# A nanobody interface with a Dyadobacter nucleotidyltransferase domain

The starting design is a 112-residue nanobody (VHH) that sits against helices, strands and loops of a nucleotidyltransferase domain-containing protein from Dyadobacter, mainly through CDR2 and CDR3. All structures and outcomes here are computed rather than measured, and may not reflect real binding.

Target sequence: MSNRKIPESVARLTEDFITHVDKLHGERLDKVILYGSYARGEERIDSDVDYLVILNDDEIRTFKEISNLSPVTFELSIQYSVSVSAIPVSKSKFMQEWSPLYHNVRNEGIVI

Starting design: EVQLVESGGGLVQAGGSLRLSCVASGISLKDYALAWYRQPPGNERDWVATIWLDDTEYADSVKGRFTVSRDNAKNTLYLQMNSLEPEDTATYYCWDFNDEIWGQGTLVTVSS

This is the structural model for those sequences.
């Protein structure tokens, strides 16, 4: 995980994102992690703001959970004039599996 | 250079306990995703347990019997194995998800 701070440009967006997903998931929510160019400090004006939403469920239906997050990411994208991306994963799968995404999150991600 | 060295394997009677250690050098493991895998004789390497931040996950076959932990001061990953069964016989490896590095392994033999 990275020791970098959340960029000022997305600090309020990130606070709002956490508030929305906390309401949406409640006790299912484990962590939110900022990753990608904003987490690396390499963002450009057209960069996505990328969040990983880690859920306590043993298994999740990824497309269903993306659909559940879509109203949140859509609303915030409009409000902050930036593309917001959110990928839900189960904590169990994140901790067991390797993928290029999980590798990057583990190395560059900022825990919110 | 990152190195992982496992130790603590040996011969133990069924029902017994054993603690494995994995000492890392060249990095701090504090924020890393670290796992134990095991390779039973003549079989593939199977996931056993992962520790990431303050979270732990276990394979169903070891839940309640094995405990993964970390000592940051010693830069060491542990696997406490209780209520050992002959089916736990394997070479045990530590794995660093962040650097994608295996240790050399330590053999555990559980006799009936």
């Amino acid at each position: 995980m990275s020791n970098r701070k959340i960029p000022e440009s997305v600090a309020r967006l990130t606070e709002d994102f956490i508030t929305h997903v906390d309401k949406l998931h409640g006790e299912r929510l484990d962590k939110v992690i900022l990753y990608g160019s904003y987490a690396r400090g390499e963002e450009r004006i057209d960069s996505d703001v990328d969040y990983l939403v880690i859920l306590n469920d043993d298994e999740i239906r990824t497309f269903k959970e993306i659909s559940n997050l879509s109203p949140v990411t859509f609303e915030l994208s409009i409000q902050y004039s930036v593309s917001v991306s959110a990928i839900p994963v189960s904590k169990s799968k994140f901790m067991q599996e390797w993928s290029p995404l999980y590798h990057n999150v583990r190395n560059e991600g900022i825990v919110i | 250079e990152v190195q992982l060295v496992e130790s603590g394997g040996g011969l133990v009677q069924a029902g017994g306990s054993l603690r494995l250690s994995c000492v890392a050098s060249g990095i701090s493991l504090k924020d890393y995703a670290l796992a134990w895998y095991r390779q039973p004789p003549g079989n593939e390497r199977d996931w056993v347990a992962t520790i990431w931040l303050d979270d732990t996950e276990y394979a169903d076959s070891v839940k309640g019997r094995f405990t993964v932990s970390r000592d940051n001061a010693k830069n060491t990953l542990y696997l406490q194995m209780n209520s050992l069964e002959p089916e736990d016989t394997a070479t045990y490896y530590c794995w660093d998800f962040n650097d994608e590095i295996w240790g050399q392994g330590t053999l555990v033999t559980v006799s009936s």

Numbering is sequential along each chain, not by an antibody scheme. In CDR2, binder Trp52 lies on a largely hydrophobic patch of target Met1, Lys31, Ile33, Ile54, Phe94 and Met95, supported by binder Thr50, Leu53, Asp55 and Glu57. In CDR3, binder Phe97, Asn98 and Glu100 meet the target between Gln96 and Asn107. The binder's framework adds Trp47, against target Gln96. Each round mutates the best design so far, and mutations always refer to the binder.

## Around target Met95

Round 1 introduces p.Thr50Asn. The threonine rests against target Met95 and hydrogen bonds to its backbone. The complex is predicted to hold together far less tightly than with the starting design. No reliable placement emerges for the variant; asparagine can also donate a hydrogen bond, but probably with the wrong reach and shape.

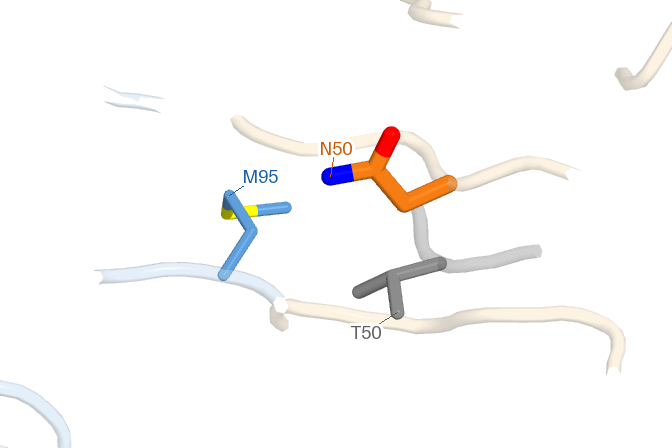
Close-up of p.Thr50Asn beside target Met95, with the old side chain gray, the new one orange and the target blue. In every panel, a dashed line is a polar contact in that particular model; the description keeps to bonds found in a majority of the models.

Round 2 tests p.Ala33Gln+p.Thr50Phe, replacing a CDR1 alanine that grazes target Arg106 along with the same threonine. Binding is expected to fall sharply relative to the starting design, and the pose becomes uncertain. Phenylalanine lacks the hydroxyl and both side chains add bulk, so either could be responsible.

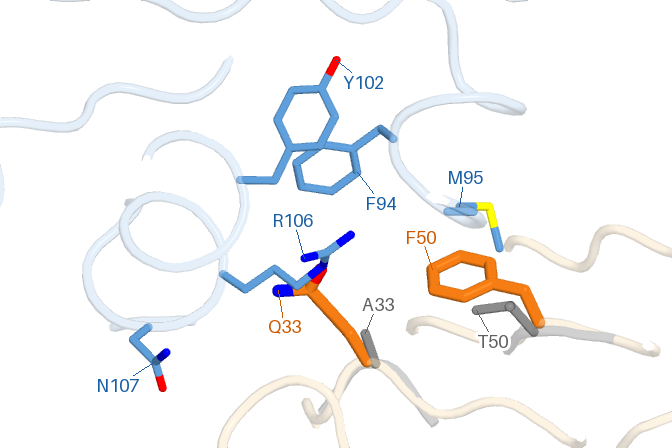
The p.Ala33Gln+p.Thr50Phe variant laid onto the earlier pose, with target Phe94, Met95, Tyr102, Arg106 and Asn107.

Round 3 makes p.Asp31Asn+p.Glu57Ala. The aspartate only brushes target Met1 and Asn3, while the glutamate lies against target Ser92 and Met95. By the model's reckoning this is a stronger binder, and both mutations are carried forward. Binder Asn31 forms a backbone-to-backbone hydrogen bond with target Met1, binder Ala57 still touches target Met95, and binder Phe97 now reaches target Trp98. Removing acidic groups that had no salt bridge may help, though neither mutation can be credited alone.

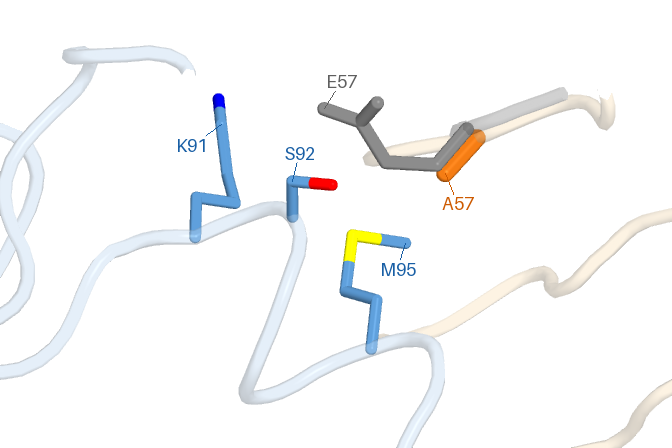
The p.Glu57Ala site with target Lys91, Ser92 and Met95.

Round 4 applies p.Thr50Ile to the threonine bonded to target Met95. Against the best design so far, it loses heavily on predicted affinity and cannot be placed with confidence. Isoleucine keeps threonine's branching but is larger and has no hydroxyl. Together with the asparagine result, this suggests that both compactness and the hydrogen bond matter.

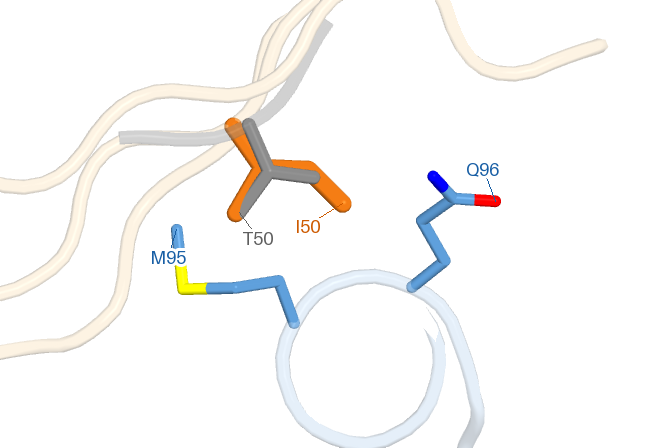
The p.Thr50Ile site with target Met95 and Gln96.

## The target's lysines and the surface near its Trp98

Round 5 combines p.Asp55Asn+p.Phe97Ile. The aspartate forms salt bridges with target Lys31 and Lys91, despite lying near target Asp30, and the phenylalanine contacts target Trp98 and Arg106. The modelled complex is much weaker than that of the best design so far, with no dependable pose. A charge and an aromatic ring disappear together, and either loss might explain this.

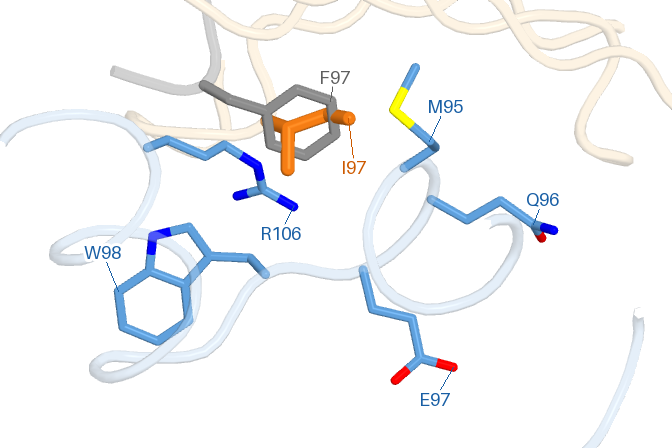
The p.Phe97Ile site with target Gln96, Glu97, Trp98 and Arg106.

Round 6 makes p.Phe97Trp, changing only the ring that meets target Trp98 and Arg106. Binding is expected to increase greatly, and this becomes the best design so far. The tryptophan keeps those partners and also covers target Gln96 and Glu97. Its broader indole probably fills this surface better, and aromatic faces generally pair well with arginine and other rings.

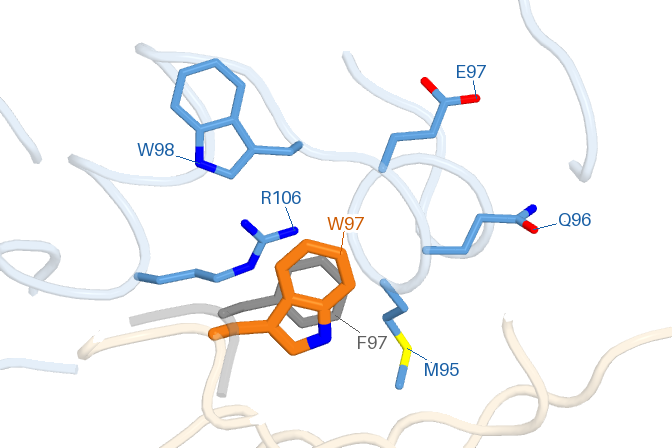
The p.Phe97Trp site with target Gln96, Glu97, Trp98 and Arg106.

Round 7 introduces p.Asp55Tyr at the aspartate that bridges target Lys31 and Lys91. The model rates the variant a far weaker binder and finds no convincing way to seat it. Tyrosine cannot form salt bridges, so lost charge pairing is a likely cause, although its bulk may contribute too.

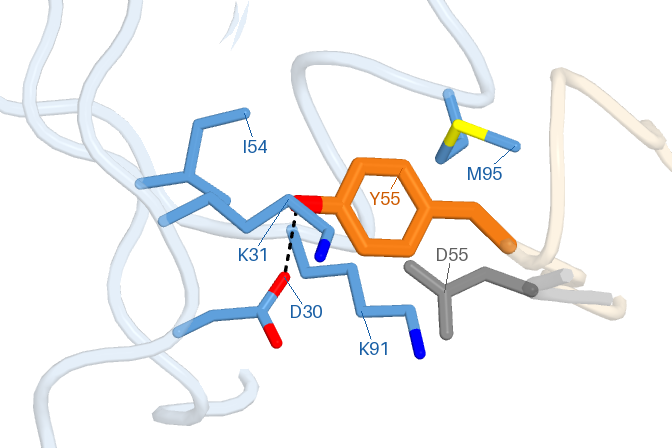
The p.Asp55Tyr site with target Asp30, Lys31, Lys91 and Met95.

## The target's N-terminus and its Asn107

Round 8 tests p.Leu53Gly, where the leucine leans on target Met1 and Lys31. Against the best design so far, the variant loses on predicted affinity. Glycine scarcely reaches target Met1. Binder Trp52 also stops touching target Lys31, binder Asp55 leaves target Met95, and binder Asn98 loses its backbone hydrogen bond to target Asn107. The leucine may therefore steady the loop as well as supply contact.

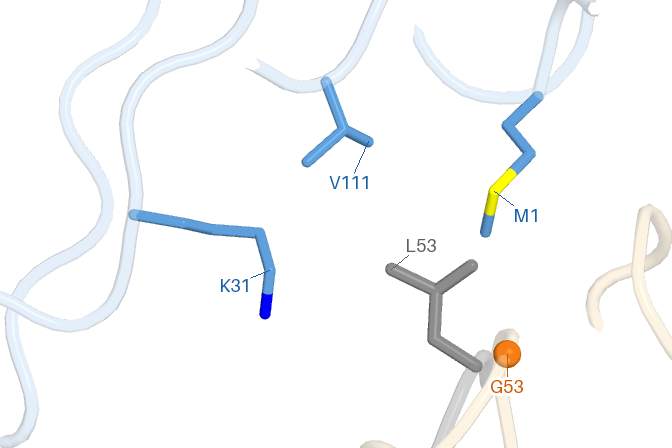
The p.Leu53Gly site with target Met1, Lys31 and Val111.

Round 9 makes p.Asn31His. By now the asparagine rests on target Met1, bonds to it backbone to backbone, and hydrogen bonds to target Asn3. The complex is predicted to be about as tight as before, so asparagine stays. Histidine preserves only the backbone bond, suggesting that the other contacts contribute little.

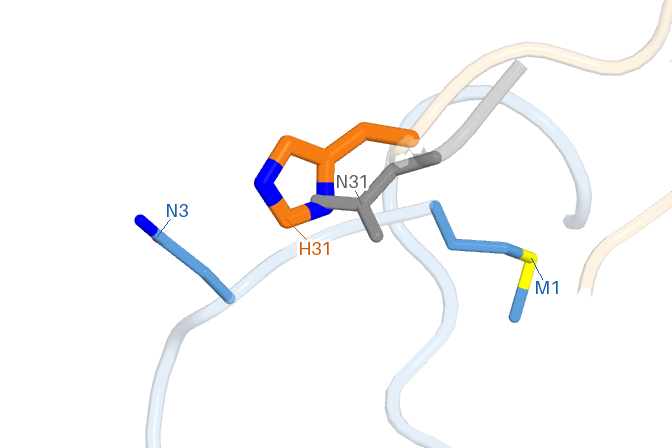
The p.Asn31His site with target Met1 and Asn3.

Round 10 pairs p.Asn31Glu+p.Trp97Ala, altering that asparagine and the tryptophan spread over target Gln96, Glu97, Trp98 and Arg106. Binding is expected to drop steeply relative to the best design so far, and no trustworthy pose remains. Losing the indole is a plausible cause given round 6, but the new negative charge may share the responsibility.

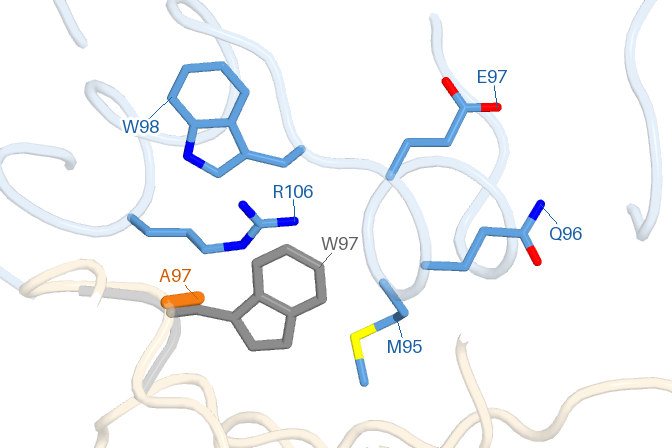
The p.Trp97Ala site with target Gln96, Glu97, Trp98 and Arg106.

Round 11 applies p.Leu53Val+p.Asn98Ser. The leucine touches target Met1 and Lys31; the asparagine hydrogen bonds to target Asn107 and the backbone of target Arg106. By the model's reckoning the variant is a much weaker binder. Valine retains only target Met1, and serine only a hydrogen bond to target Asn107. Binder Trp52 trades target Met1 for target Arg106 and Val111, while binder Asn31 loses its hydrogen bonds to the target. The shorter side chains, taken together, seem to let the interface slip.

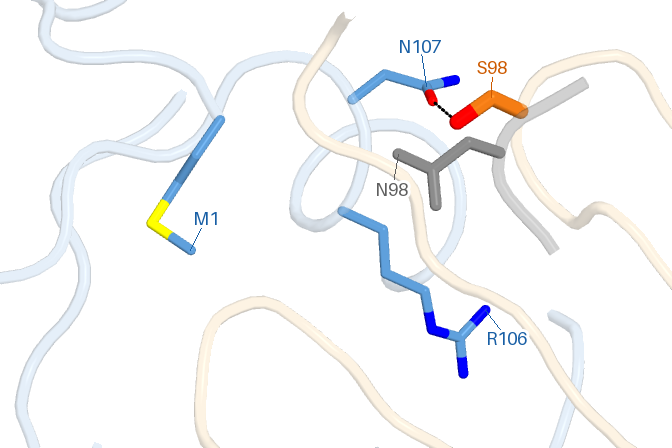
The p.Asn98Ser site with target Met1, Arg106 and Asn107.

Round 12 introduces p.Ile51Leu at a CDR2 position with no persistent target contact. It roughly ties with the best design so far on predicted affinity and is not kept. Leucine likewise stays clear of the target, and its similar size and hydrophobicity probably leave the loop undisturbed.

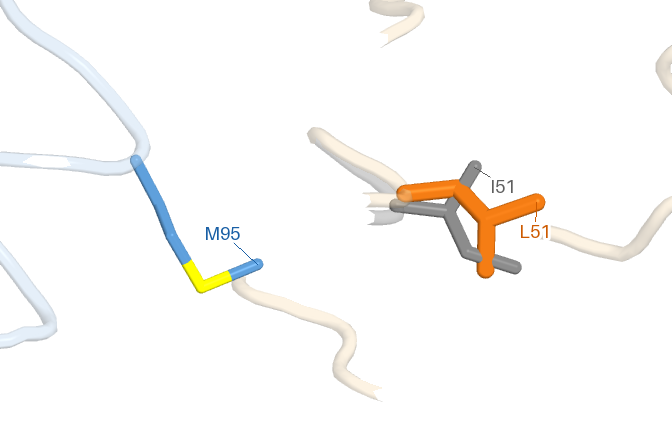
The p.Ile51Leu site with target Met95.

Round 13 tests p.Asn98Arg, replacing the hydrogen-bond partner of target Arg106 and Asn107. The computed complex is far less tight than that of the best design so far. Arginine lies against target Asn107 without those bonds, and binder Leu53, Asp55 and Glu100 lose contact with target Lys31, Met95 and His103, respectively. A long, charged side chain apparently cannot reproduce the short amide's fit.

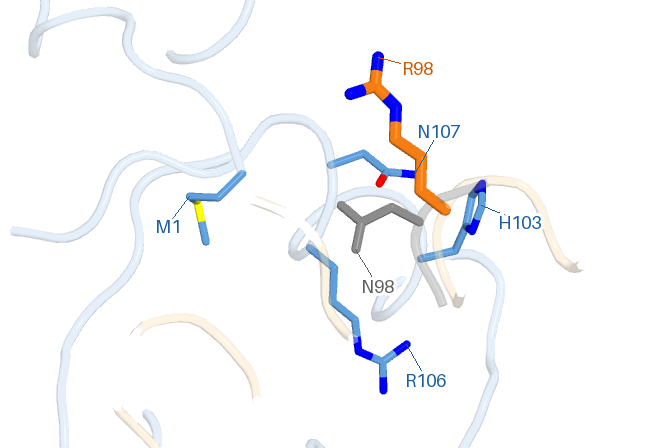
The p.Asn98Arg site with target His103, Arg106 and Asn107.

## The rim and the polar contacts

Round 14 makes p.Ala57Met, where the alanine touches target Met95. Binding is expected to stay about level, and alanine is retained. Methionine additionally reaches target Lys91 and Ser92, but the extra contact may merely offset the cost of ordering a flexible side chain.

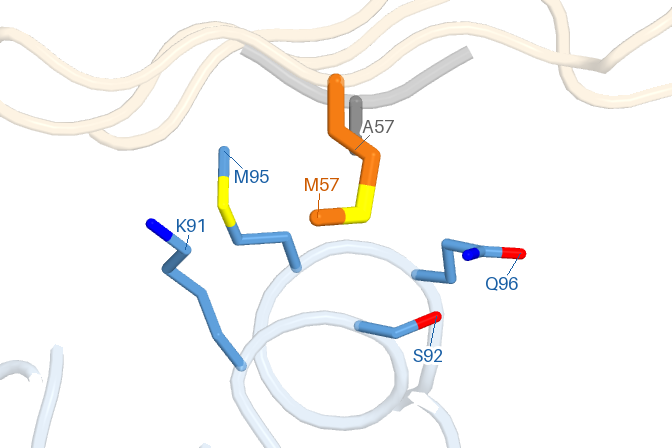
The p.Ala57Met site with target Lys91, Ser92, Met95 and Gln96.

Round 15 introduces p.Tyr32His in CDR1, where the tyrosine has no lasting contact with the target. The model judges the variant a stronger binder, and the mutation is carried forward. Histidine does not engage the target either. Binder Asn98 gains contact with target Arg106, while binder Asn31 no longer rests on target Met1, though their backbone bond remains. These changes do not clearly explain the gain.

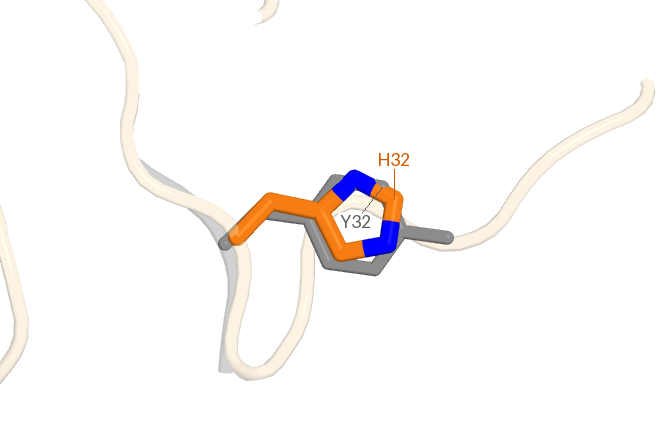
The p.Tyr32His site, with no target residue near enough to draw.

Round 16 applies p.Ile51Phe to the isoleucine that stands apart from the target. Against the best design so far, it loses on predicted affinity. Phenylalanine gains no stable contact, and binder Asp55 comes away from target Met95. Since leucine is tolerated, the larger ring may distort CDR2.

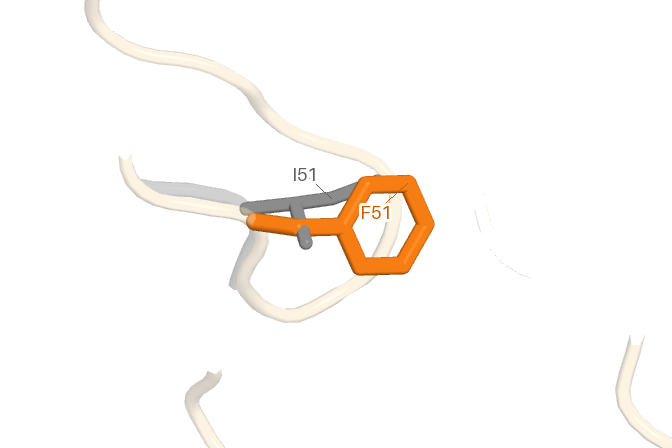
The p.Ile51Phe site, with no target residue near enough to draw.

Round 17 tests p.Asn98Glu. The asparagine now both lies against and hydrogen bonds to target Arg106 and Asn107. The complex is predicted to be much weaker than that of the best design so far, and its geometry is uncertain. Since either charge fares poorly here, length and hydrogen-bonding pattern probably matter more than attraction to the target's arginine.

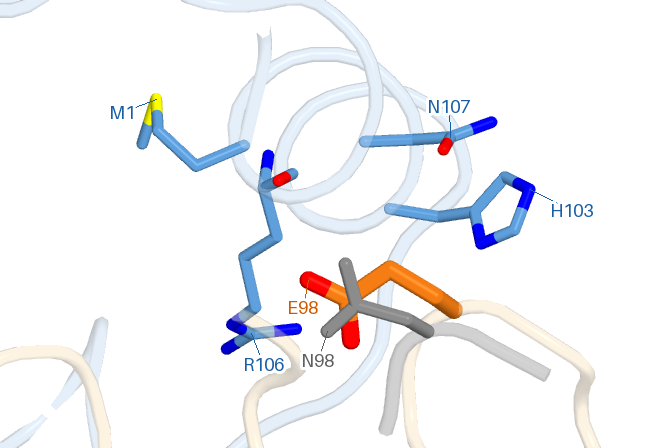
The p.Asn98Glu site with target His103, Arg106 and Asn107.

Round 18 combines p.Leu53Ile+p.Asp55Tyr, changing the leucine on target Met1 and Lys31 and the aspartate paired with target Lys31 and Lys91. Binding is expected to decrease greatly relative to the best design so far. The nanobody adopts a different pose, with isoleucine off the target and tyrosine against target Ser92 and Gln96. Round 7 suggests that the tyrosine would suffice for the loss; the isoleucine's own effect is unknown.

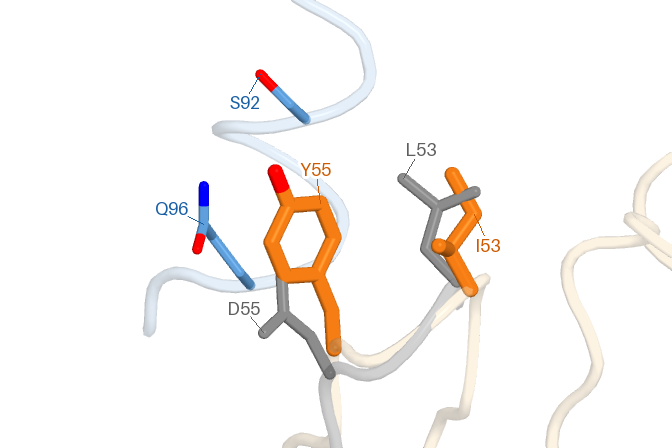
The p.Leu53Ile+p.Asp55Tyr variant with target Ser92 and Gln96, the old binder laid onto the new pose.

## The whole interface

The best design overall carries p.Asp31Asn+p.Tyr32His+p.Glu57Ala+p.Phe97Trp. It is predicted to bind far better than the starting design, and its interface is modelled with confidence.

Final design: EVQLVESGGGLVQAGGSLRLSCVASGISLKNHALAWYRQPPGNERDWVATIWLDDTAYADSVKGRFTVSRDNAKNTLYLQMNSLEPEDTATYYCWDWNDEIWGQGTLVTVSS

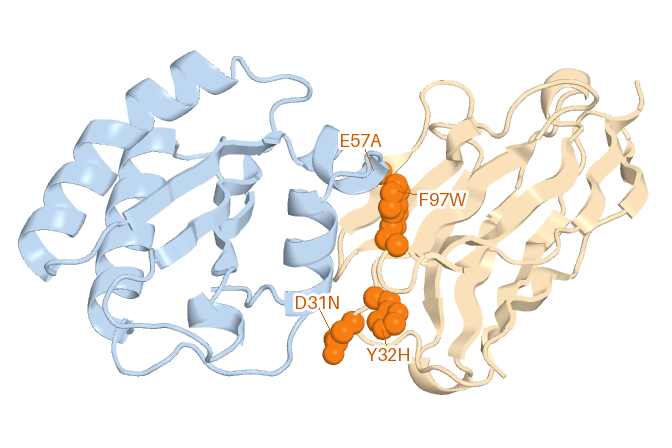
The final complex, with the target pale blue, the binder pale orange and side chains that differ from the start as orange spheres.

The predictions favor large aromatic side chains flanked by short polar ones. Binder Trp97, over target Gln96, Glu97, Trp98 and Arg106, gives the clearest gain. Binder Trp52 covers the hydrophobic patch around target Phe94 and Met95, although no mutation tests it. Around these, the target appears to want a small hydroxyl at binder position 50 for its Met95 backbone, a carboxylate at 55 for its Lys31 and Lys91, a short amide at 98 for its Arg106 and Asn107, and leucine at 53 against its Met1 and Lys31.

The binder's periphery is more permissive: the predictions accept asparagine or histidine at 31, alanine or methionine at 57, and isoleucine or leucine at 51, and they prefer histidine to tyrosine at 32. They argue against larger residues at 50, a ring at 51, glycine at 53, tyrosine at 55 and long charged side chains at 98. Giving up the ring at 97 also looks unfavorable, though that evidence comes only from paired mutations.